Client: Here is my target, a bacterial S-adenosylmethionine decarboxylase proenzyme: MKALGSHLILELYSCPAALLDDPQHVASVMTSAVEASGATLIKPFFHQFAPQGVSGVIIISESHFTIHTWPEYGYAAVDVFTCGDVIDMDVAAQTLRDGFRAQSIQKMMFSRGMLDLPPEMIKHKPDAQALPLPVEN

And here is the starting nanobody: EVQLVESGGGLVQPGGSLTLSCAASGFSISLYYMAWYRQAPGKKRELVAGISSGGYPFYMDSVKGRFTISRDNAKNSVYLQMNSLRAEDTAVYYCAAMNNDGEFTLYWGQGTLVTVSS

The two are predicted to dock like this:
């Protein structure tokens, strides 16, 4: 059974609040994680919330990186979704840990897009031909 | 036209020092987070140091204590003082400017080569 991609869930704990509440610093560290892990950056978006906190996404050729920060708890949640094997997930995690000065991290990896199709029908980026979807009530 | 132009790269002995400069034109750096990235031969580009618009610096662990980032908004320039250079600091160094005022903006310079070699 082949999966379409992999999903890293990364928890960053005990980060200095000032590093998590600066959207440009968040963007700089996320950009580094994308490039250092071997991903290709396409388009970043970052939003700063009142009274604090940053949410962001970097679209990459291989799918995306996302982050949401809680400076008030010294915590950040990061998702890395990728459709290939190009990205070094350990380098991405280490870059994020160092750039946000997290005292500890947790990481979990999941396979995504487990499809019950013949292997020859499964491509990394299939053509525009849509798979049949069930029509429901 | 927006440009970031790095200068000050060159060949230096281990233990030596260099100062990199980045001159911005076409925009004011005063509201921008400024950063230095580097790309070593055969490696991917990585963050080295950053400095907020308010002048608060940040350093990745690999350079902390050896490198100093600074900004001069009046000269529209940012600097990287590199001391105690090591062979692993050999890289092309890139200046980057980042702003998030409604829409995220990221500008890159063309890079300046630093070679640390006996």
């Amino acid at each position: 059974m082949k999966a379409l991609g992999s999903h890293l869930i990364l928890e960053l704990y005990s980060c200095p609040a000032a590093l998590l509440d600066d959207p440009q610093h968040v963007a700089s560290v996320m950009t580094s994680a994308v490039e250092a892990s071997g991903a290709t950056l396409i388009k970043p978006f970052f939003h700063q919330f009142a009274p604090q906190g940053v949410s962001g996404v970097i679209i990459i050729s291989e799918s995306h990186f996302t982050i949401h920060t809680w400076p008030e708890y010294g915590y950040a949640a990061v998702d890395v979704f990728t459709c290939g094997d190009v990205i070094d997930m350990d380098v991405a995690a280490q870059t994020l840990r160092d750039g946000f000065r997290a005292q500890s991290i947790q990481k979990m990896m999941f396979s995504r897009g487990m499809l019950d199709l013949p292997p020859e029908m499964i491509k990394h980026k299939p053509d525009a031909q849509a798979l049949p979807l069930p029509v429901e009530n | 036209e927006v440009q970031l132009v790095e200068s000050g790269g060159g060949l230096v002995q281990p233990g030596g020092s260099l100062t990199l400069s980045c001159a911005a034109s076409g925009f004011s750096i005063s509201l921008y987070y400024m950063a230095w990235y580097r790309q070593a031969p055969g490696k991917k580009r990585e963050l080295v140091a950053g400095i907020s618009s308010g002048g608060y610096p940040f350093y990745m662990d690999s350079v902390k204590g050896r490198f100093t980032i600074s900004r001069d908004n009046a000269k529209n320039s940012v600097y990287l003082q590199m001391n105690s250079l090591r062979a692993e600091d050999t890289a092309v160094y890139y200046c980057a400017a980042m702003n998030n005022d409604g829409e995220f903006t990221l500008y890159w310079g063309q890079g300046t080569l630093v070679t640390v070699s006996s």

How does it sit?

Consultant: The structures and binding changes here are all computed, not measured at the bench. Numbering runs sequentially along each chain, with no antibody scheme.

The binder covers the target helix from Pro23 to Ala36, using framework as well as loops. Its CDR1 Tyr33 hydrogen-bonds to target His25, framework Tyr37 and Leu47 meet the middle of the helix, and framework Arg45 forms a salt bridge with target Glu35. On one flank, CDR2 Phe58 lies against target Leu19, His25, Gly99 and Arg101. On the other, CDR3 Asn100 and Phe104 reach Phe46 on a target strand.

Client: Any binding penalty from Phe58Leu in the binder's CDR2?

Consultant: Yes, a large predicted penalty, so the starting design remains the current lead. The phenyl ring spans target Leu19, His25, Gly99 and Arg101, whereas the mutant cannot be placed reliably. Leucine is hydrophobic too, which suggests that the ring's size or flat shape matters.

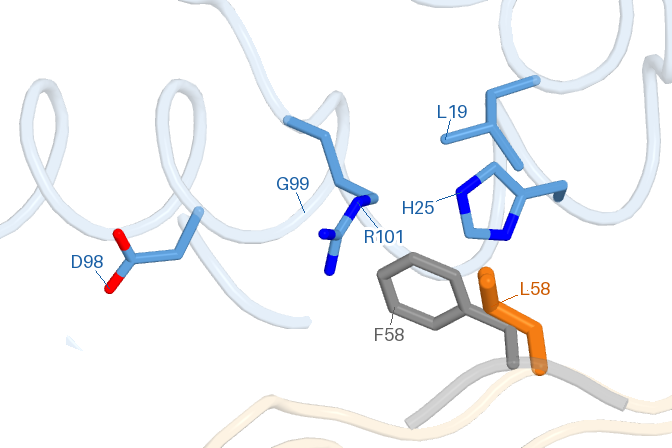
Phe58Leu, with the old side chain in gray, the new one in orange and target Leu19, His25, Gly99 and Arg101 in blue. Each close-up shows one of several predicted models, with close polar atoms joined by dashes; the text goes by what most predictions agree on, which may be fewer bonds.

Client: Which way does Tyr33Asn, in CDR1, shift affinity?

Consultant: Sharply downward in the prediction, and the lead stands. Tyr33 rests on target Gln24, His25 and Ser28 and hydrogen-bonds to His25. With asparagine the binding arrangement is uncertain; perhaps it is too short to cover that stretch.

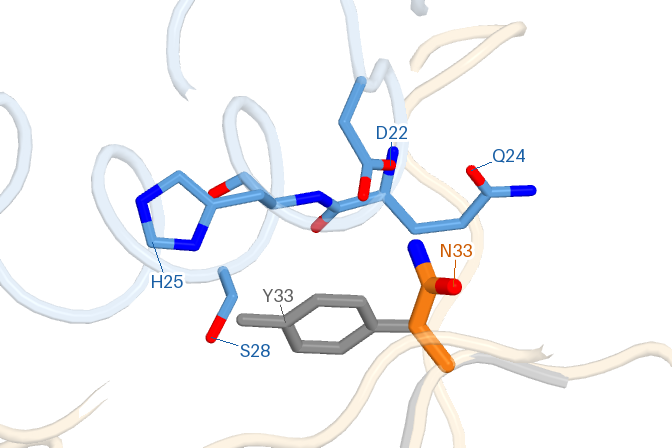
Tyr33Asn, laid onto the earlier design's pose, near target Gln24, His25 and Ser28.

Client: How does Phe58Tyr affect affinity?

Consultant: Predicted affinity decreases greatly, so Phe58 stays. No dependable pose emerges, although the ring is preserved. The site between target Leu19, His25, Gly99 and Arg101 may lack room or a hydrogen-bond partner for the added hydroxyl.

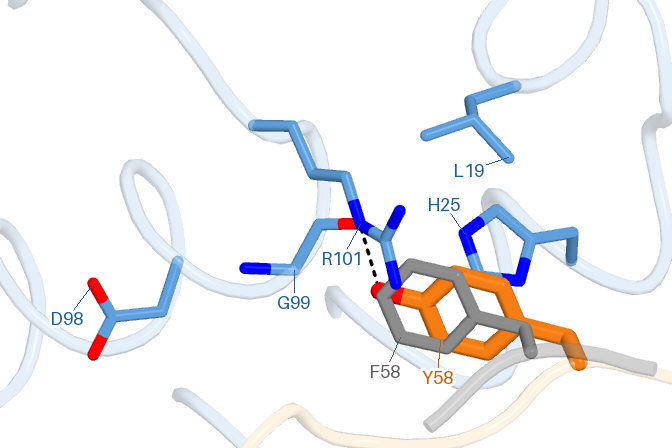
Phe58Tyr beside target Leu19, His25, Gly99 and Arg101.

Client: Would the CDR3 mutant Asn100Thr lose grip on the target?

Consultant: No, its grip is predicted to tighten, and it becomes the current lead. Asparagine touches target Phe46 and hydrogen-bonds to its backbone. Threonine instead leans on Pro23 and Gln24 at the start of the target helix, while binder Tyr37 loses contact with target Thr31. A compact, branched side chain may fit this corner well enough to outweigh those losses.

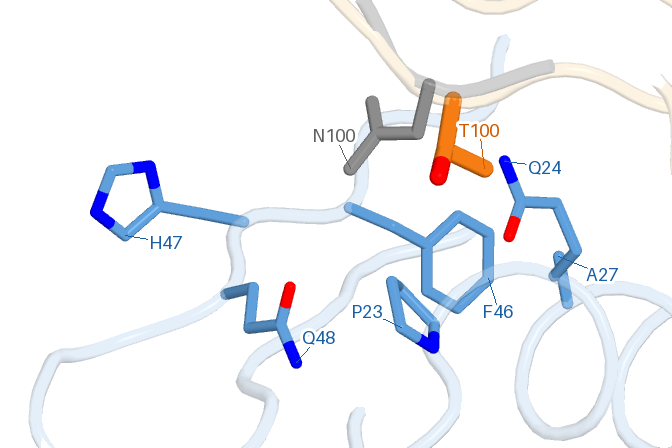
Asn100Thr with target Pro23, Gln24, Ala27 and Phe46.

Client: Does Phe58Asp carry a penalty on that background?

Consultant: Yes, a heavy one is predicted, and the lead is unchanged. The mutant has no trustworthy pose. Aspartate removes the ring that lies against target Leu19 and His25, and it may bring an unwelcome negative charge near target Asp98.

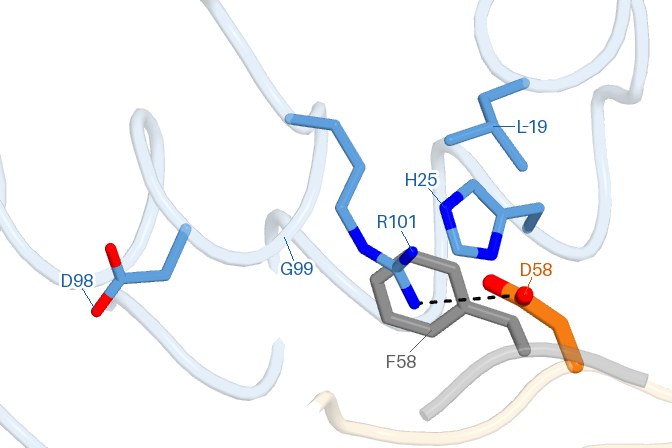
Phe58Asp among target Leu19, His25, Asp98 and Arg101.

Client: In which direction does the uncharged Phe58Asn move affinity?

Consultant: Far downward, by the prediction, so it is set aside. Again the contacts of Phe58 give way to an uncertain pose. Since a neutral residue also fares badly, the missing ring is a likelier explanation than charge alone.

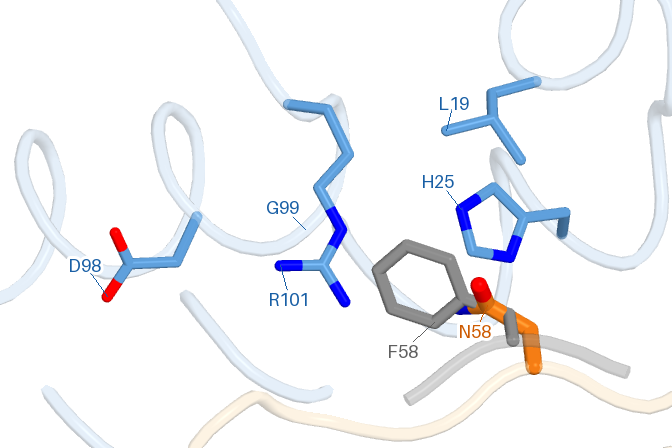
Phe58Asn among target Leu19, His25, Gly99 and Arg101.

Client: What is the effect of Asn99Ser in CDR3?

Consultant: Nothing discernible in predicted affinity, so the lead keeps Asn99. Either side chain only grazes target Gln24. Binder Phe104 loses its contact with target Ala27, apparently at little cost.

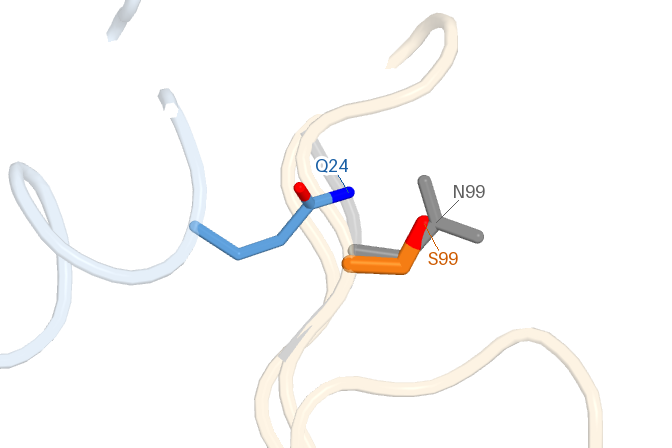
Asn99Ser near target Gln24.

Client: If Asn99Tyr were made, would it lose grip?

Consultant: Yes, its modelled grip loosens greatly, and Asn99 stays. Tyrosine still only brushes target Gln24, but its neighbours change: binder Thr100 gains a hydrogen bond to the backbone of target Phe46, and binder Met98 comes away from target Ala27. The bulky ring may disturb the loop, though these small shifts do not fully explain so large a drop.

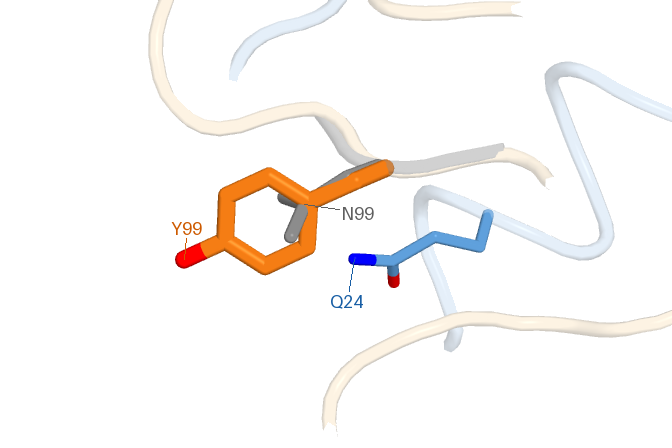
Asn99Tyr near target Gln24.

Client: Any penalty from Tyr56Val in CDR2?

Consultant: None; it is a predicted bonus, and Val56 joins Thr100 in the current lead. Neither tyrosine nor valine makes lasting contact with the target, so the contacts do not explain the gain. An indirect effect on the loop leading to binder Phe58 is conceivable.

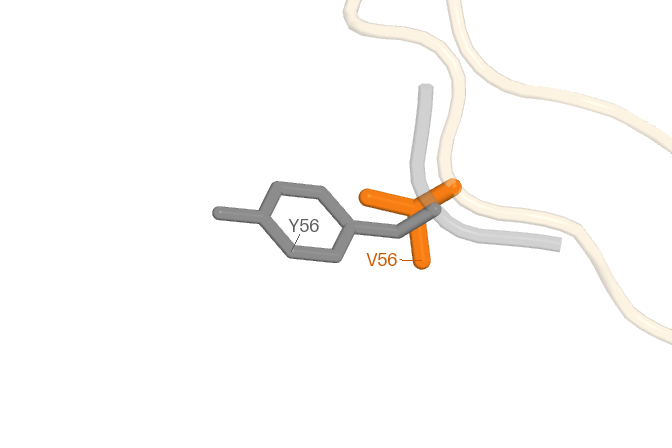
Tyr56Val, with no target residue close enough to be drawn.

Client: Which way does Ser53Arg, also in CDR2, push affinity?

Consultant: Neither way; affinity is expected to stay about level, and Ser53 is retained. Serine has no consistent target contact, and the much longer arginine just skims target Gln24, probably too lightly to matter.

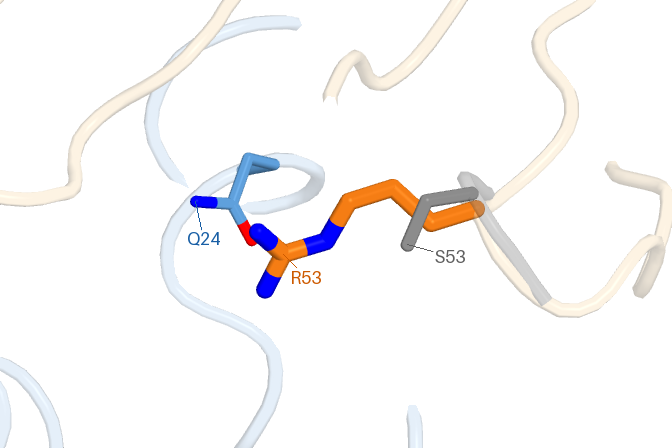
Ser53Arg near target Gln24.

Client: How would you evaluate Met98Ile in CDR3?

Consultant: Computed affinity increases, so Ile98 is carried forward with Val56 and Thr100. Methionine sits against target Ala27 and Ser28, while isoleucine sits against Gln24 and Ser28, a helical turn apart. Being branched and less flexible, isoleucine may fit that surface while giving up less freedom on binding.

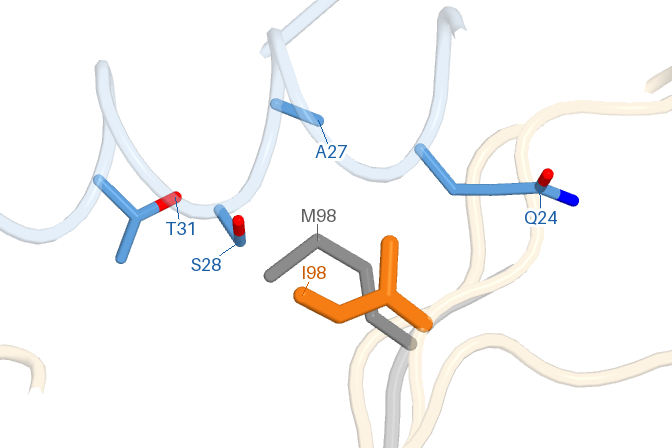
Met98Ile with target Gln24, Ala27, Ser28 and Thr31.

Client: Would Thr100Val loosen the binder's hold?

Consultant: No, the predicted hold is about the same, and the lead keeps Thr100. In the current lead, threonine touches target Pro23, Gln24 and Phe46. Valine does likewise, although binder Phe104 slips off target Ala27. Valine has nearly the same shape with a methyl in place of the hydroxyl, suggesting that shape counts for more here than hydrogen bonding.

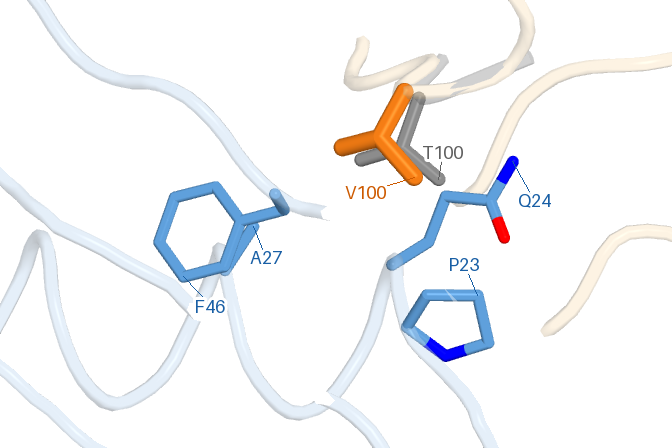
Thr100Val with target Pro23, Gln24, Ala27 and Phe46.

Client: Is there a cost to Leu31Ile in CDR1?

Consultant: None predicted, and no bonus either, so Leu31 stays. Leucine's faint contact with target Gln24 disappears with isoleucine, and binder Arg45 stops packing against target Glu35. Position 31 appears peripheral.

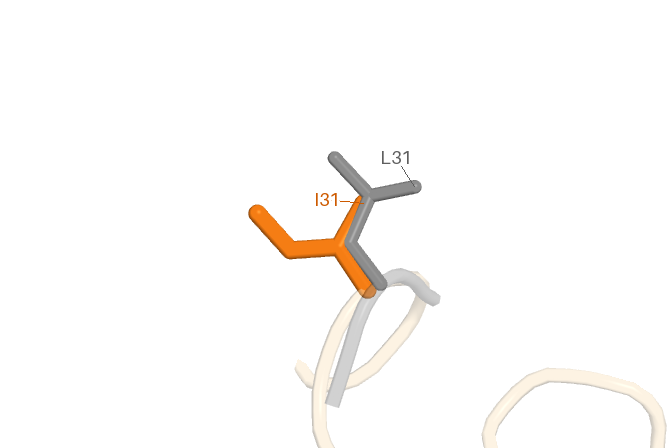
Leu31Ile, with no target residue near enough to be drawn.

Client: Where does Phe58Gln send affinity?

Consultant: Steeply downward in the prediction, leaving the lead as it is. Glutamine still reaches target Leu19 and His25 but misses Gly99 and Arg101, and binder Arg45 loses its packing with target Glu35. This suggests that phenylalanine's value lies in fitting both sides of the site at once.

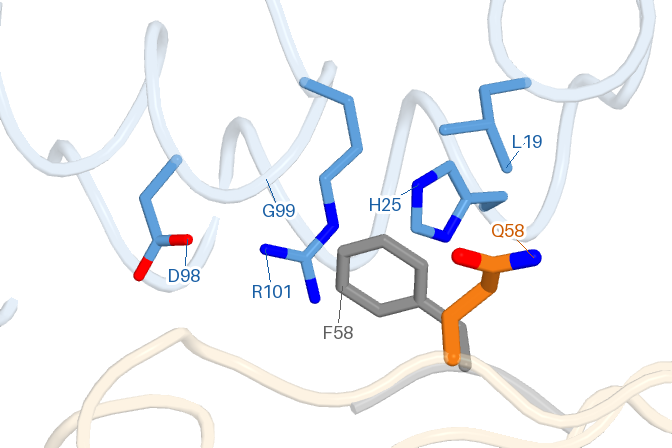
Phe58Gln beside target Leu19, His25, Gly99 and Arg101.

Client: What does Tyr33Arg do to affinity?

Consultant: There is no discernible predicted effect, so Tyr33 stays. Like tyrosine, arginine lies along target Gln24 and His25 and hydrogen-bonds to His25. It trades packing against Ser28 for a hydrogen bond and adds a backbone hydrogen bond with Gln24. Given the asparagine result, reach combined with a polar tip seems more important than an aromatic ring.

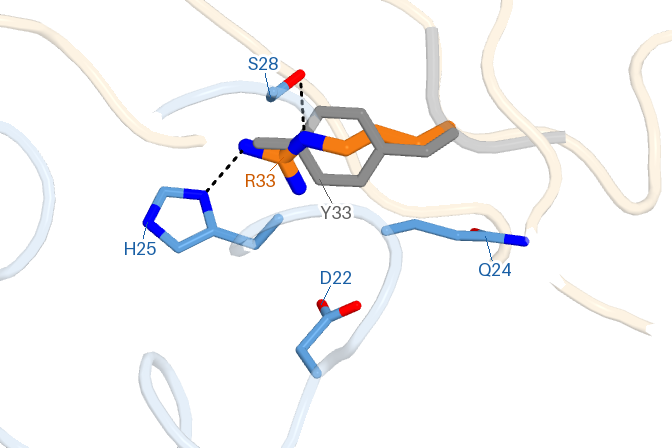
Tyr33Arg near target Asp22, Gln24, His25 and Ser28.

Client: Which design ranks highest overall?

Consultant: Tyr56Val/Met98Ile/Asn100Thr, which is predicted to bind far better than the start and has a confidently modelled interface. Its sequence is: EVQLVESGGGLVQPGGSLTLSCAASGFSISLYYMAWYRQAPGKKRELVAGISSGGVPFYMDSVKGRFTISRDNAKNSVYLQMNSLRAEDTAVYYCAAINTDGEFTLYWGQGTLVTVSS

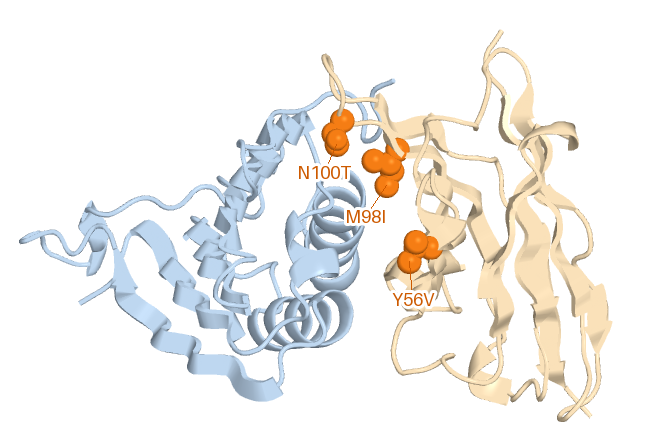
The whole final complex, with the target in pale blue, the binder in pale orange and the Tyr56Val/Met98Ile/Asn100Thr side chains as orange spheres.

Client: So what does this target want from a binder?

Consultant: The predictions favor phenylalanine at binder position 58, bridging target Leu19 and His25 to Gly99 and Arg101. At 33 they favor a long side chain that can hydrogen-bond to target His25, either tyrosine or arginine. In CDR3 they favor compact, branched residues against the start of the target helix: isoleucine at 98, and threonine or valine at 100. Valine is preferred to tyrosine at 56, for reasons the contacts leave open.

Binder Tyr37, Lys44, Arg45 and Leu47 line the rest of that helix, Tyr59 and Met60 meet the target stretch from Asp98 to Arg101, and Phe104 covers target Ala27, Pro44 and Phe46. No mutant probes these positions, so their importance is inferred from contacts alone.

The mutations at 31 and 53, like serine at 99, make little predicted difference. The predictions argue against shortening 33 to asparagine, putting a bulky tyrosine at 99, or replacing Phe58, even with something as similar as leucine or tyrosine.